Scientist: Which surface does the binder cover on this HTH luxR-type domain-containing protein from Actinomycetota?

Colleague: A largely nonpolar helical patch near the target's C-terminus, with its tail and a neighboring loop. The binder's second helix lies across it, supported by the third. Every structure and binding outcome here comes from computation, not measurement.

Scientist: The target sequence is: MSRADEDPELTREDIVLLQAMSTDDTLEAIARRLDTSVRTLRRRSRSLHDRIGVSGRVEAAVWAACRGLVSR

The starting binder, our first baseline, is: GLKKLYKKFKKKLEKVKNPSPKAQNVADIVLSTLRAFIEEQEEEEDDDDDEEMTEEELEKIVDKAIKAIKELNAEE

What does N25Y/T33M/A65L do to the binder?

Colleague: Binder N25 hydrogen-bonds to the backbone of target V70 and R72, T33 rests on target R57, V58 and A61, and binder A65 meets target V62. The candidate is a poorer predicted binder. The pose shifts, and although M33 and L65 reach further across the target, Y25 loses the V70 bond. The added bulk may displace the helix.

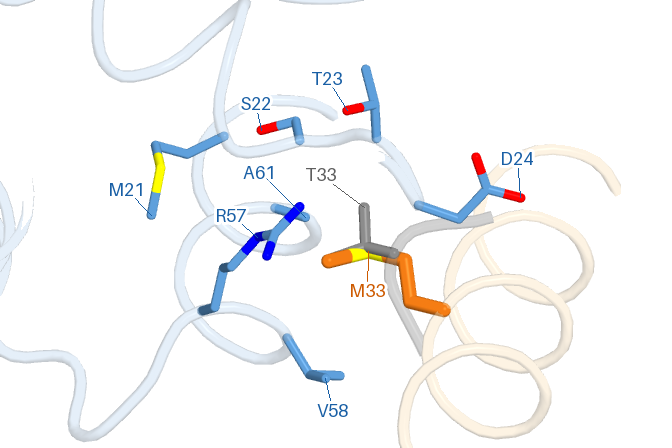
T33M near target R57, V58 and A61, with the old side chain gray, the new one orange and target residues blue. Throughout, dashed lines are the polar contacts of just the one model drawn; the text counts only contacts that most of the models share.

Scientist: And V26L/I61R/A65V?

Colleague: Binder V26 sits against target A65 and C66, I61 against target V58 and E59, and binder A65 against target V62. These substitutions are predicted to weaken binding greatly. No reliable pose emerges, so I can only suspect that these nonpolar contacts resist extra bulk or charge.

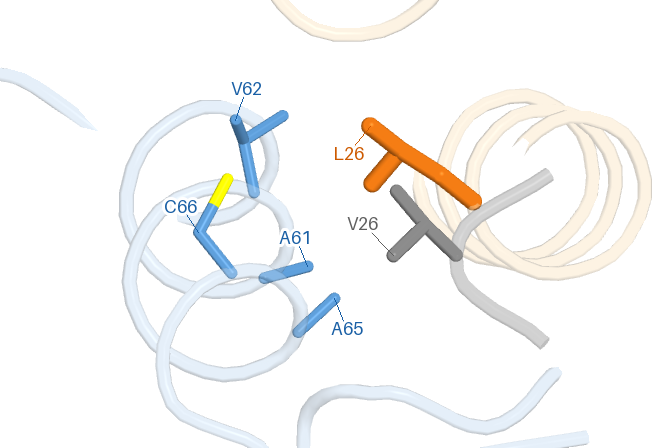
V26L beside target A65 and C66.

Scientist: What about N25Q/L34I/E40I?

Colleague: N25 bonds to the target's tail, and L34 grazes target V58. E40 lies on target L27, hydrogen-bonds to its backbone and forms a salt bridge with target R57. This is a much poorer predicted binder. I34 settles onto V58, but Q25 and I40 keep only packing contacts. Losing the polar links at both ends of the helix probably outweighs that gain.

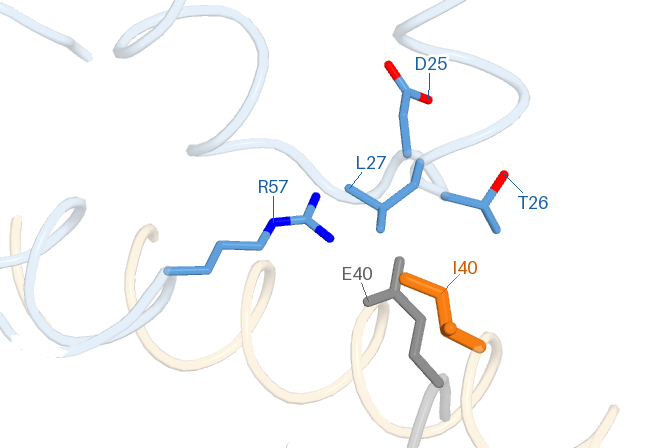
E40I near target L27 and R57.

Scientist: How does R35H/A36D/E52Q fare?

Colleague: Binder R35 brushes target D24, A36 rests on it, and E52 has no regular partner. Predicted binding is far weaker, with no dependable placement. An aspartate at 36 would face the like charge of D24, which could be the trouble.

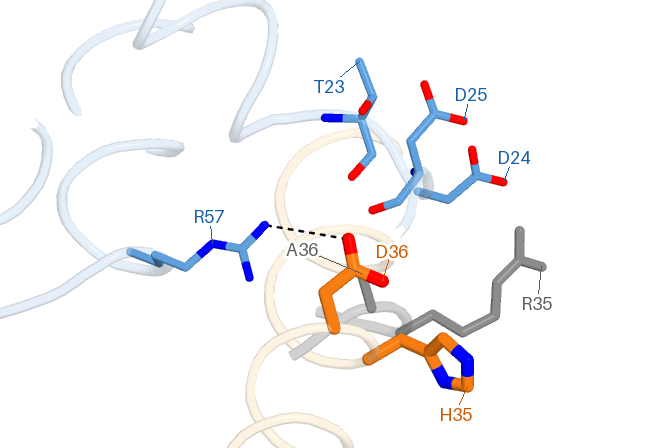
A36D and R35H around target D24.

Scientist: Take T33V/D49L/D50L.

Colleague: T33 contacts target R57, V58 and A61, while both aspartates lie in the binder's long loop without lasting target contact. Predicted binding is essentially unchanged, and the baseline stays. V33 keeps R57 and V58 and trades A61 for target S22, while the leucines find no partner. Valine's resemblance in shape to threonine may explain the tolerance.

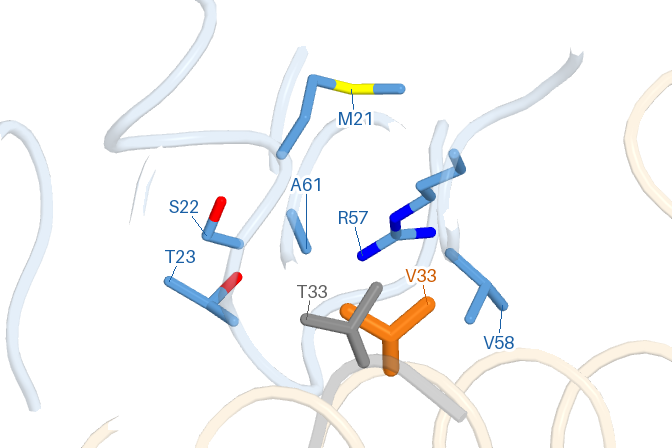
T33V among target S22, R57, V58 and A61.

Scientist: What happens with D47W/M53H/A65L?

Colleague: Binder D47 and M53 only skim target R42 and S55, respectively, and binder A65 touches target V62. The candidate is predicted to weaken binding sharply, and its pose is uncertain. Both leucine and valine at 65 appear in poorer candidates, hinting at limited room, though neither comes alone.

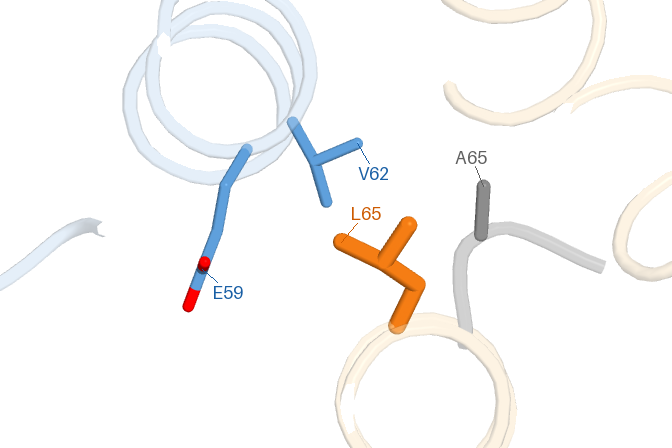
A65L near target E59 and V62.

Scientist: And V26L/I29R/E40Y?

Colleague: V26 meets target A65 and C66, I29 nestles among target A65, V70, S71 and R72, and E40 holds target L27 and R57. The result is a far poorer predicted binder. In a shifted pose, R29 keeps only A65, Y40 moves to target D24 and T26, and binder N25 lets go of the tail. Arginine seems ill suited to replace a nonpolar residue so close to target R72.

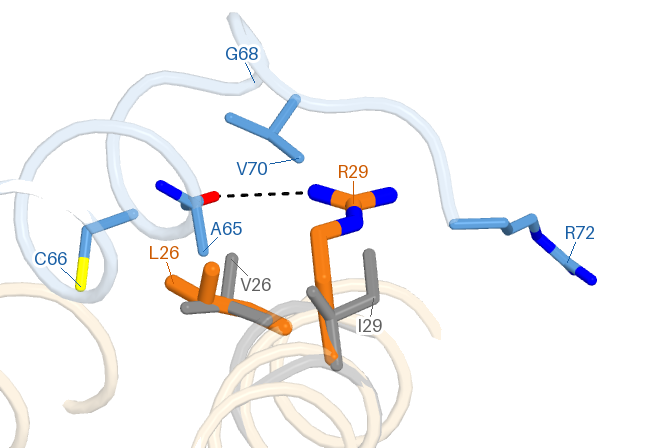
I29R and V26L near target A65, C66, V70 and R72, with the old binder overlaid on the new pose.

Scientist: What of K22R/I29Q/L34F?

Colleague: Binder K22 and L34 lightly touch target C66 and V58, respectively, and I29 lies between the target's helix and tail. These changes are predicted to weaken binding severely. Without a trustworthy pose the cause is open, but polar glutamine may cover that spot poorly.

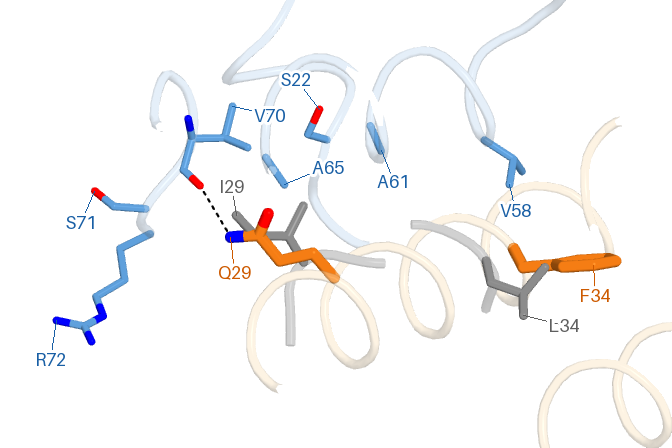
I29Q and L34F near target V58, A65 and V70.

Scientist: Consider L34P/A36V/L58R.

Colleague: Binder L58 rests on target V58, which L34 grazes, and A36 sits on target D24. It is a poorer predicted binder. The pose changes, bringing P34 to D24 and V36 to target R57 and V58, while R58 has no steady partner. Proline lacks the backbone hydrogen that a helix needs, so distortion may compound the loss of the leucine contact.

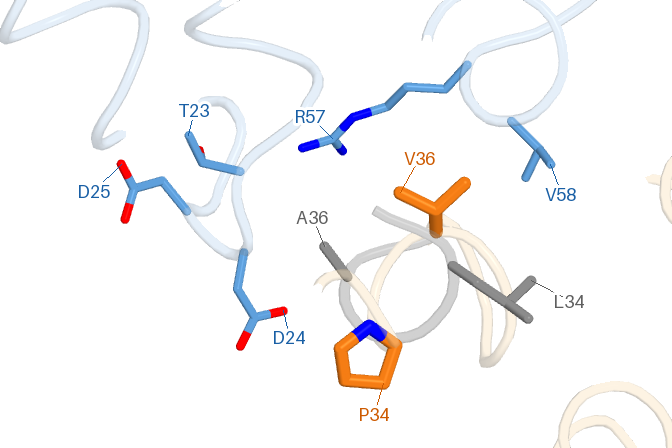
A36V and L34P near target D24, R57 and V58.

Scientist: How about A36W/E40K/I61R?

Colleague: A36 faces target D24, E40 pairs with target R57, and I61 lies on target V58 and E59. Predicted binding weakens drastically, and no convincing complex forms. Lysine would put a positive charge beside R57, though the large tryptophan or the arginine could matter as much.

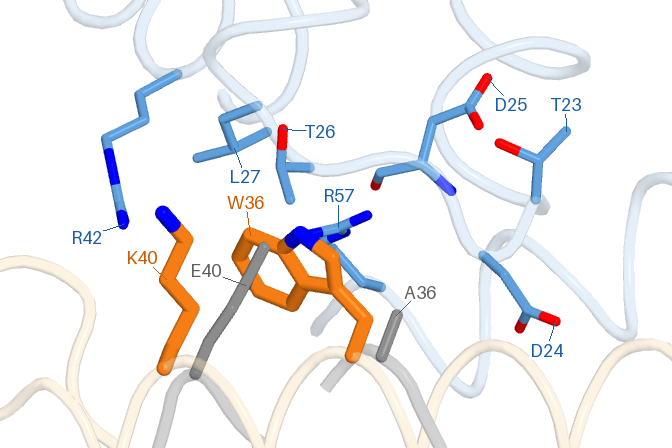
A36W and E40K near target D24, L27 and R57.

Scientist: And S32Q/R35I/E40T?

Colleague: S32 touches target D24, R35 just reaches it, and E40 links to target L27 and R57. This set is predicted to weaken binding. Q32 stays on D24, but I35 loses touch, and T40 leans on L27 without the hydrogen bond or salt bridge. Threonine, short and uncharged, probably cannot do glutamate's work.

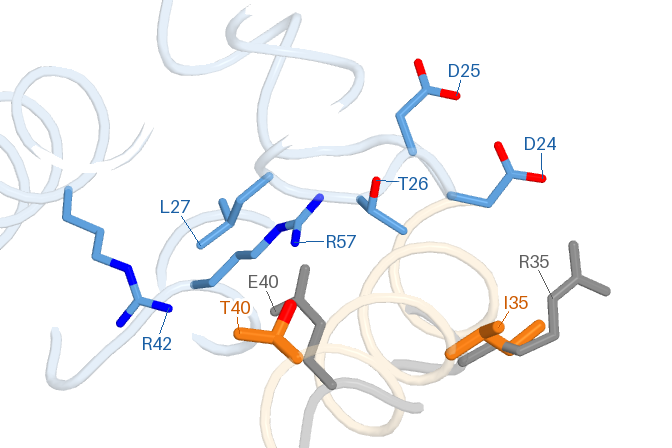
E40T and R35I near target D24, L27 and R57.

Scientist: What does I29M/A36P/A68R give?

Colleague: I29 fits against target A65 and the tail, A36 against target D24, and binder A68 skims target C66. The candidate is a poorer predicted binder. R68 gains a hydrogen bond to the C66 backbone, but the binder shifts, M29 makes only glancing contact and N25 loses its bonds. Isoleucine's branched shape may matter, or P36 may bend the helix.

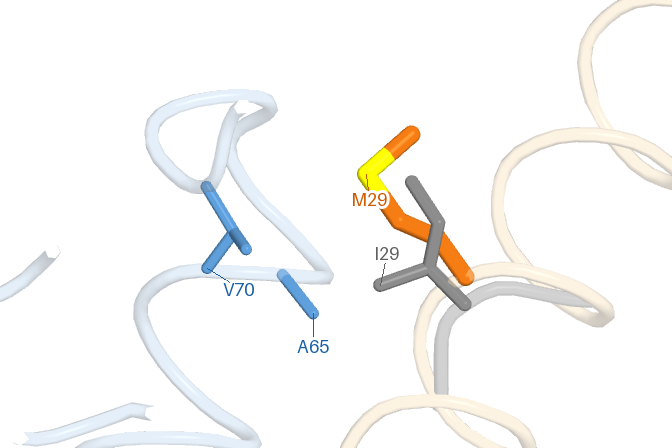
I29M beside target A65 and V70, with the old binder overlaid on the new pose.

Scientist: Now N25R/I29E/F37L?

Colleague: N25 and I29 hold the target's tail, and F37 covers target V58. Together these are predicted to weaken binding. L37 still meets V58 in an altered pose, but R25 has no stable contact and E29 hardly reaches the target. Whether charged, polar or nonpolar, these replacements for I29 seem unable to reproduce its fit.

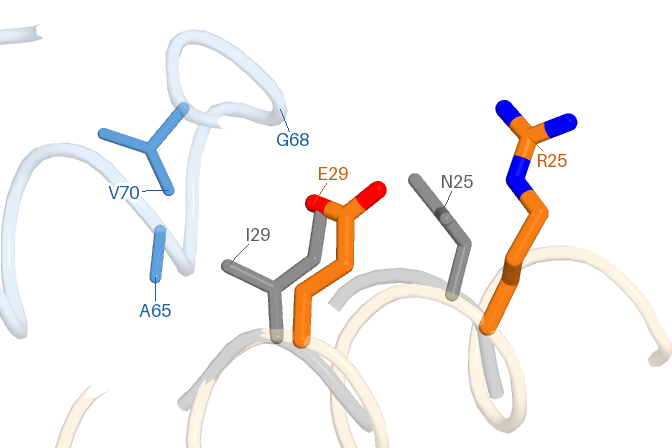
I29E and N25R near target A65, G68 and V70, with the old binder overlaid on the new pose.

Scientist: And V30P/S32G/L58W?

Colleague: V30 contacts target V62, S32 target D24, and binder L58 target V58. That makes a much poorer predicted binder, with no credible pose. Proline and glycine both tend to destabilize helices, and here they fall in the middle of the main binding helix.

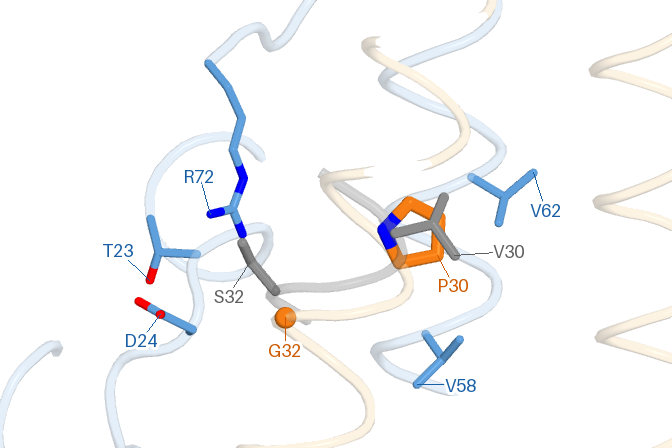
V30P and S32G near target D24 and V62.

Scientist: What about K4E/E45R/D49N?

Colleague: K4 is in the binder's first helix, E45 and D49 are in its long loop, and none touches the target consistently. The candidate is predicted to strengthen binding and becomes the baseline. N49 just brushes target R42, while E4 and R45 find no partner. The contacts don't explain the gain.

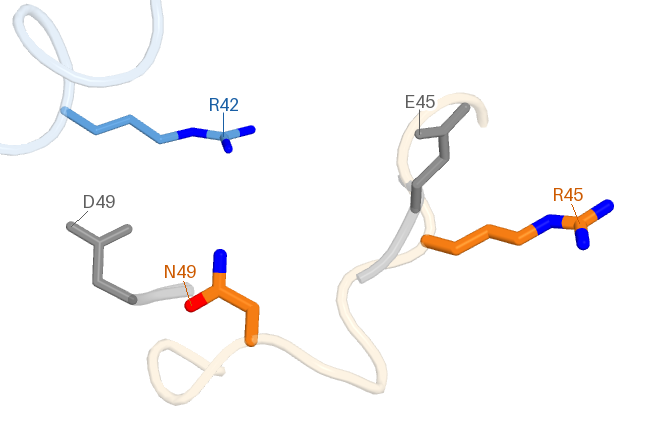
D49N and E45R with target R42, the old binder overlaid on the new pose.

Scientist: From that baseline, E51D/M53F/L58I?

Colleague: E51 has no steady partner, M53 now rests on target S55, and binder L58 on target V58. This is a poorer predicted binder. F53 adds target G56 and binder K64 pairs with target E59, but D51 stays unengaged and I58 loses V58. That lost nonpolar contact is a plausible cause.

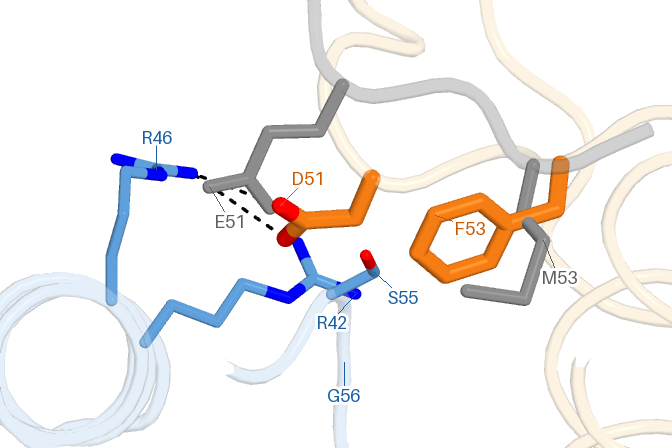
E51D and M53F with target R42, R46, S55 and G56.

Scientist: How does N25W/T33V/E40I do?

Colleague: N25 bonds to the target's tail, T33 meets target R57, V58 and A61, and E40 now forms salt bridges with target R42 and R57. These substitutions are predicted to weaken binding greatly, leaving the placement unresolved. Since V33 is tolerated in an earlier candidate, suspicion falls on the polar side chains removed at 25 and 40.

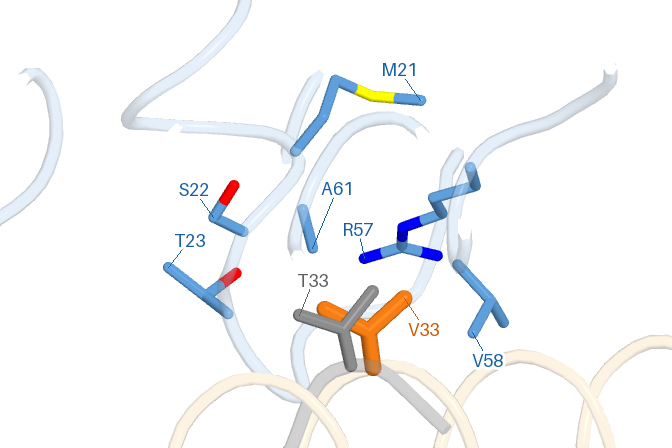
T33V near target R57, V58 and A61.

Scientist: And D50P/E51D/E76Q?

Colleague: Loop residues D50 and E51 and the binder's terminal E76 all lack lasting target contact. The candidate is a far better predicted binder and becomes the baseline. P50 lies against target R42, and its backbone hydrogen-bonds to target R46. D51 forms salt bridges with both arginines, N49 hydrogen-bonds to R42, and Q76 stays free. Because D51 finds no partner in the earlier candidate lacking P50, proline may stiffen the loop and aim the acid, although no substitution is isolated.

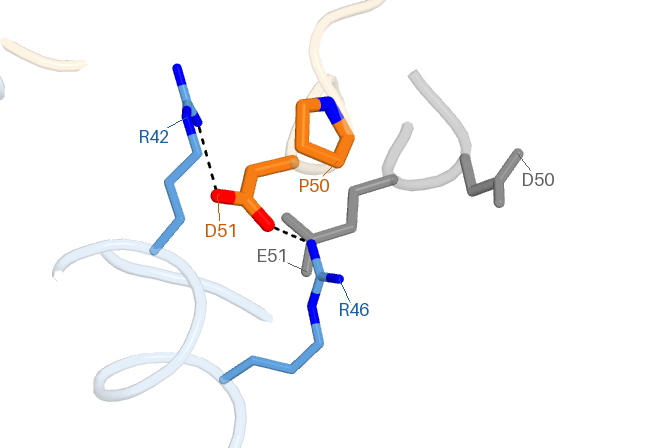
E51D and D50P beside target R42 and R46.

Scientist: Which design is best overall?

Colleague: That one, which carries K4E/E45R/D49N/D50P/E51D/E76Q. It is a far better predicted binder than the start, with a confidently modelled interface.

Its sequence is: GLKELYKKFKKKLEKVKNPSPKAQNVADIVLSTLRAFIEEQEEERDDDNPDEMTEEELEKIVDKAIKAIKELNAEQ

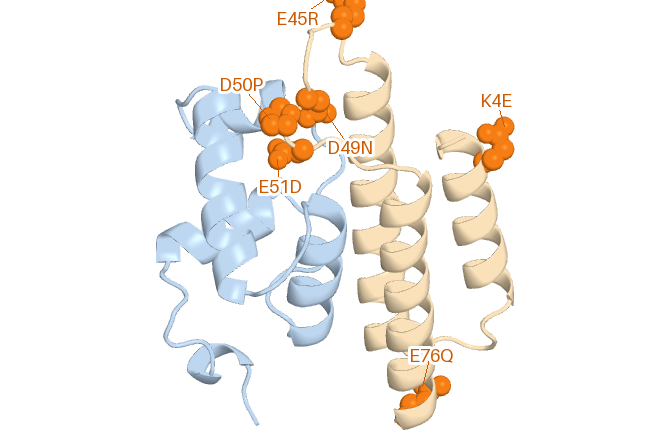
The whole final complex, with the target pale blue, the binder pale orange and side chains that differ from the start as orange spheres.

Scientist: So what does this target want from a binder?

Colleague: The predictions favor nonpolar cover for target V58, V62, A65 and C66, supplied by binder V26, I29, V30, L34, F37, L58, I61 and A65. They favor a compact threonine or valine at 33 and small residues at 32 and 36, facing target D24. At the helix ends, they favor N25 for the backbone of target V70 and R72, and E40 for the backbone of target L27.

They also favor complementary charge, with binder K64 opposite target E59 and a loop that engages target R42 and R46 through E44, N49, P50 and D51. They disfavor proline within the binding helix, extra bulk or charge at the snug nonpolar contacts, and replacing N25, I29 or E40. Since substitutions always come in groups, each preference at a single position remains an inference.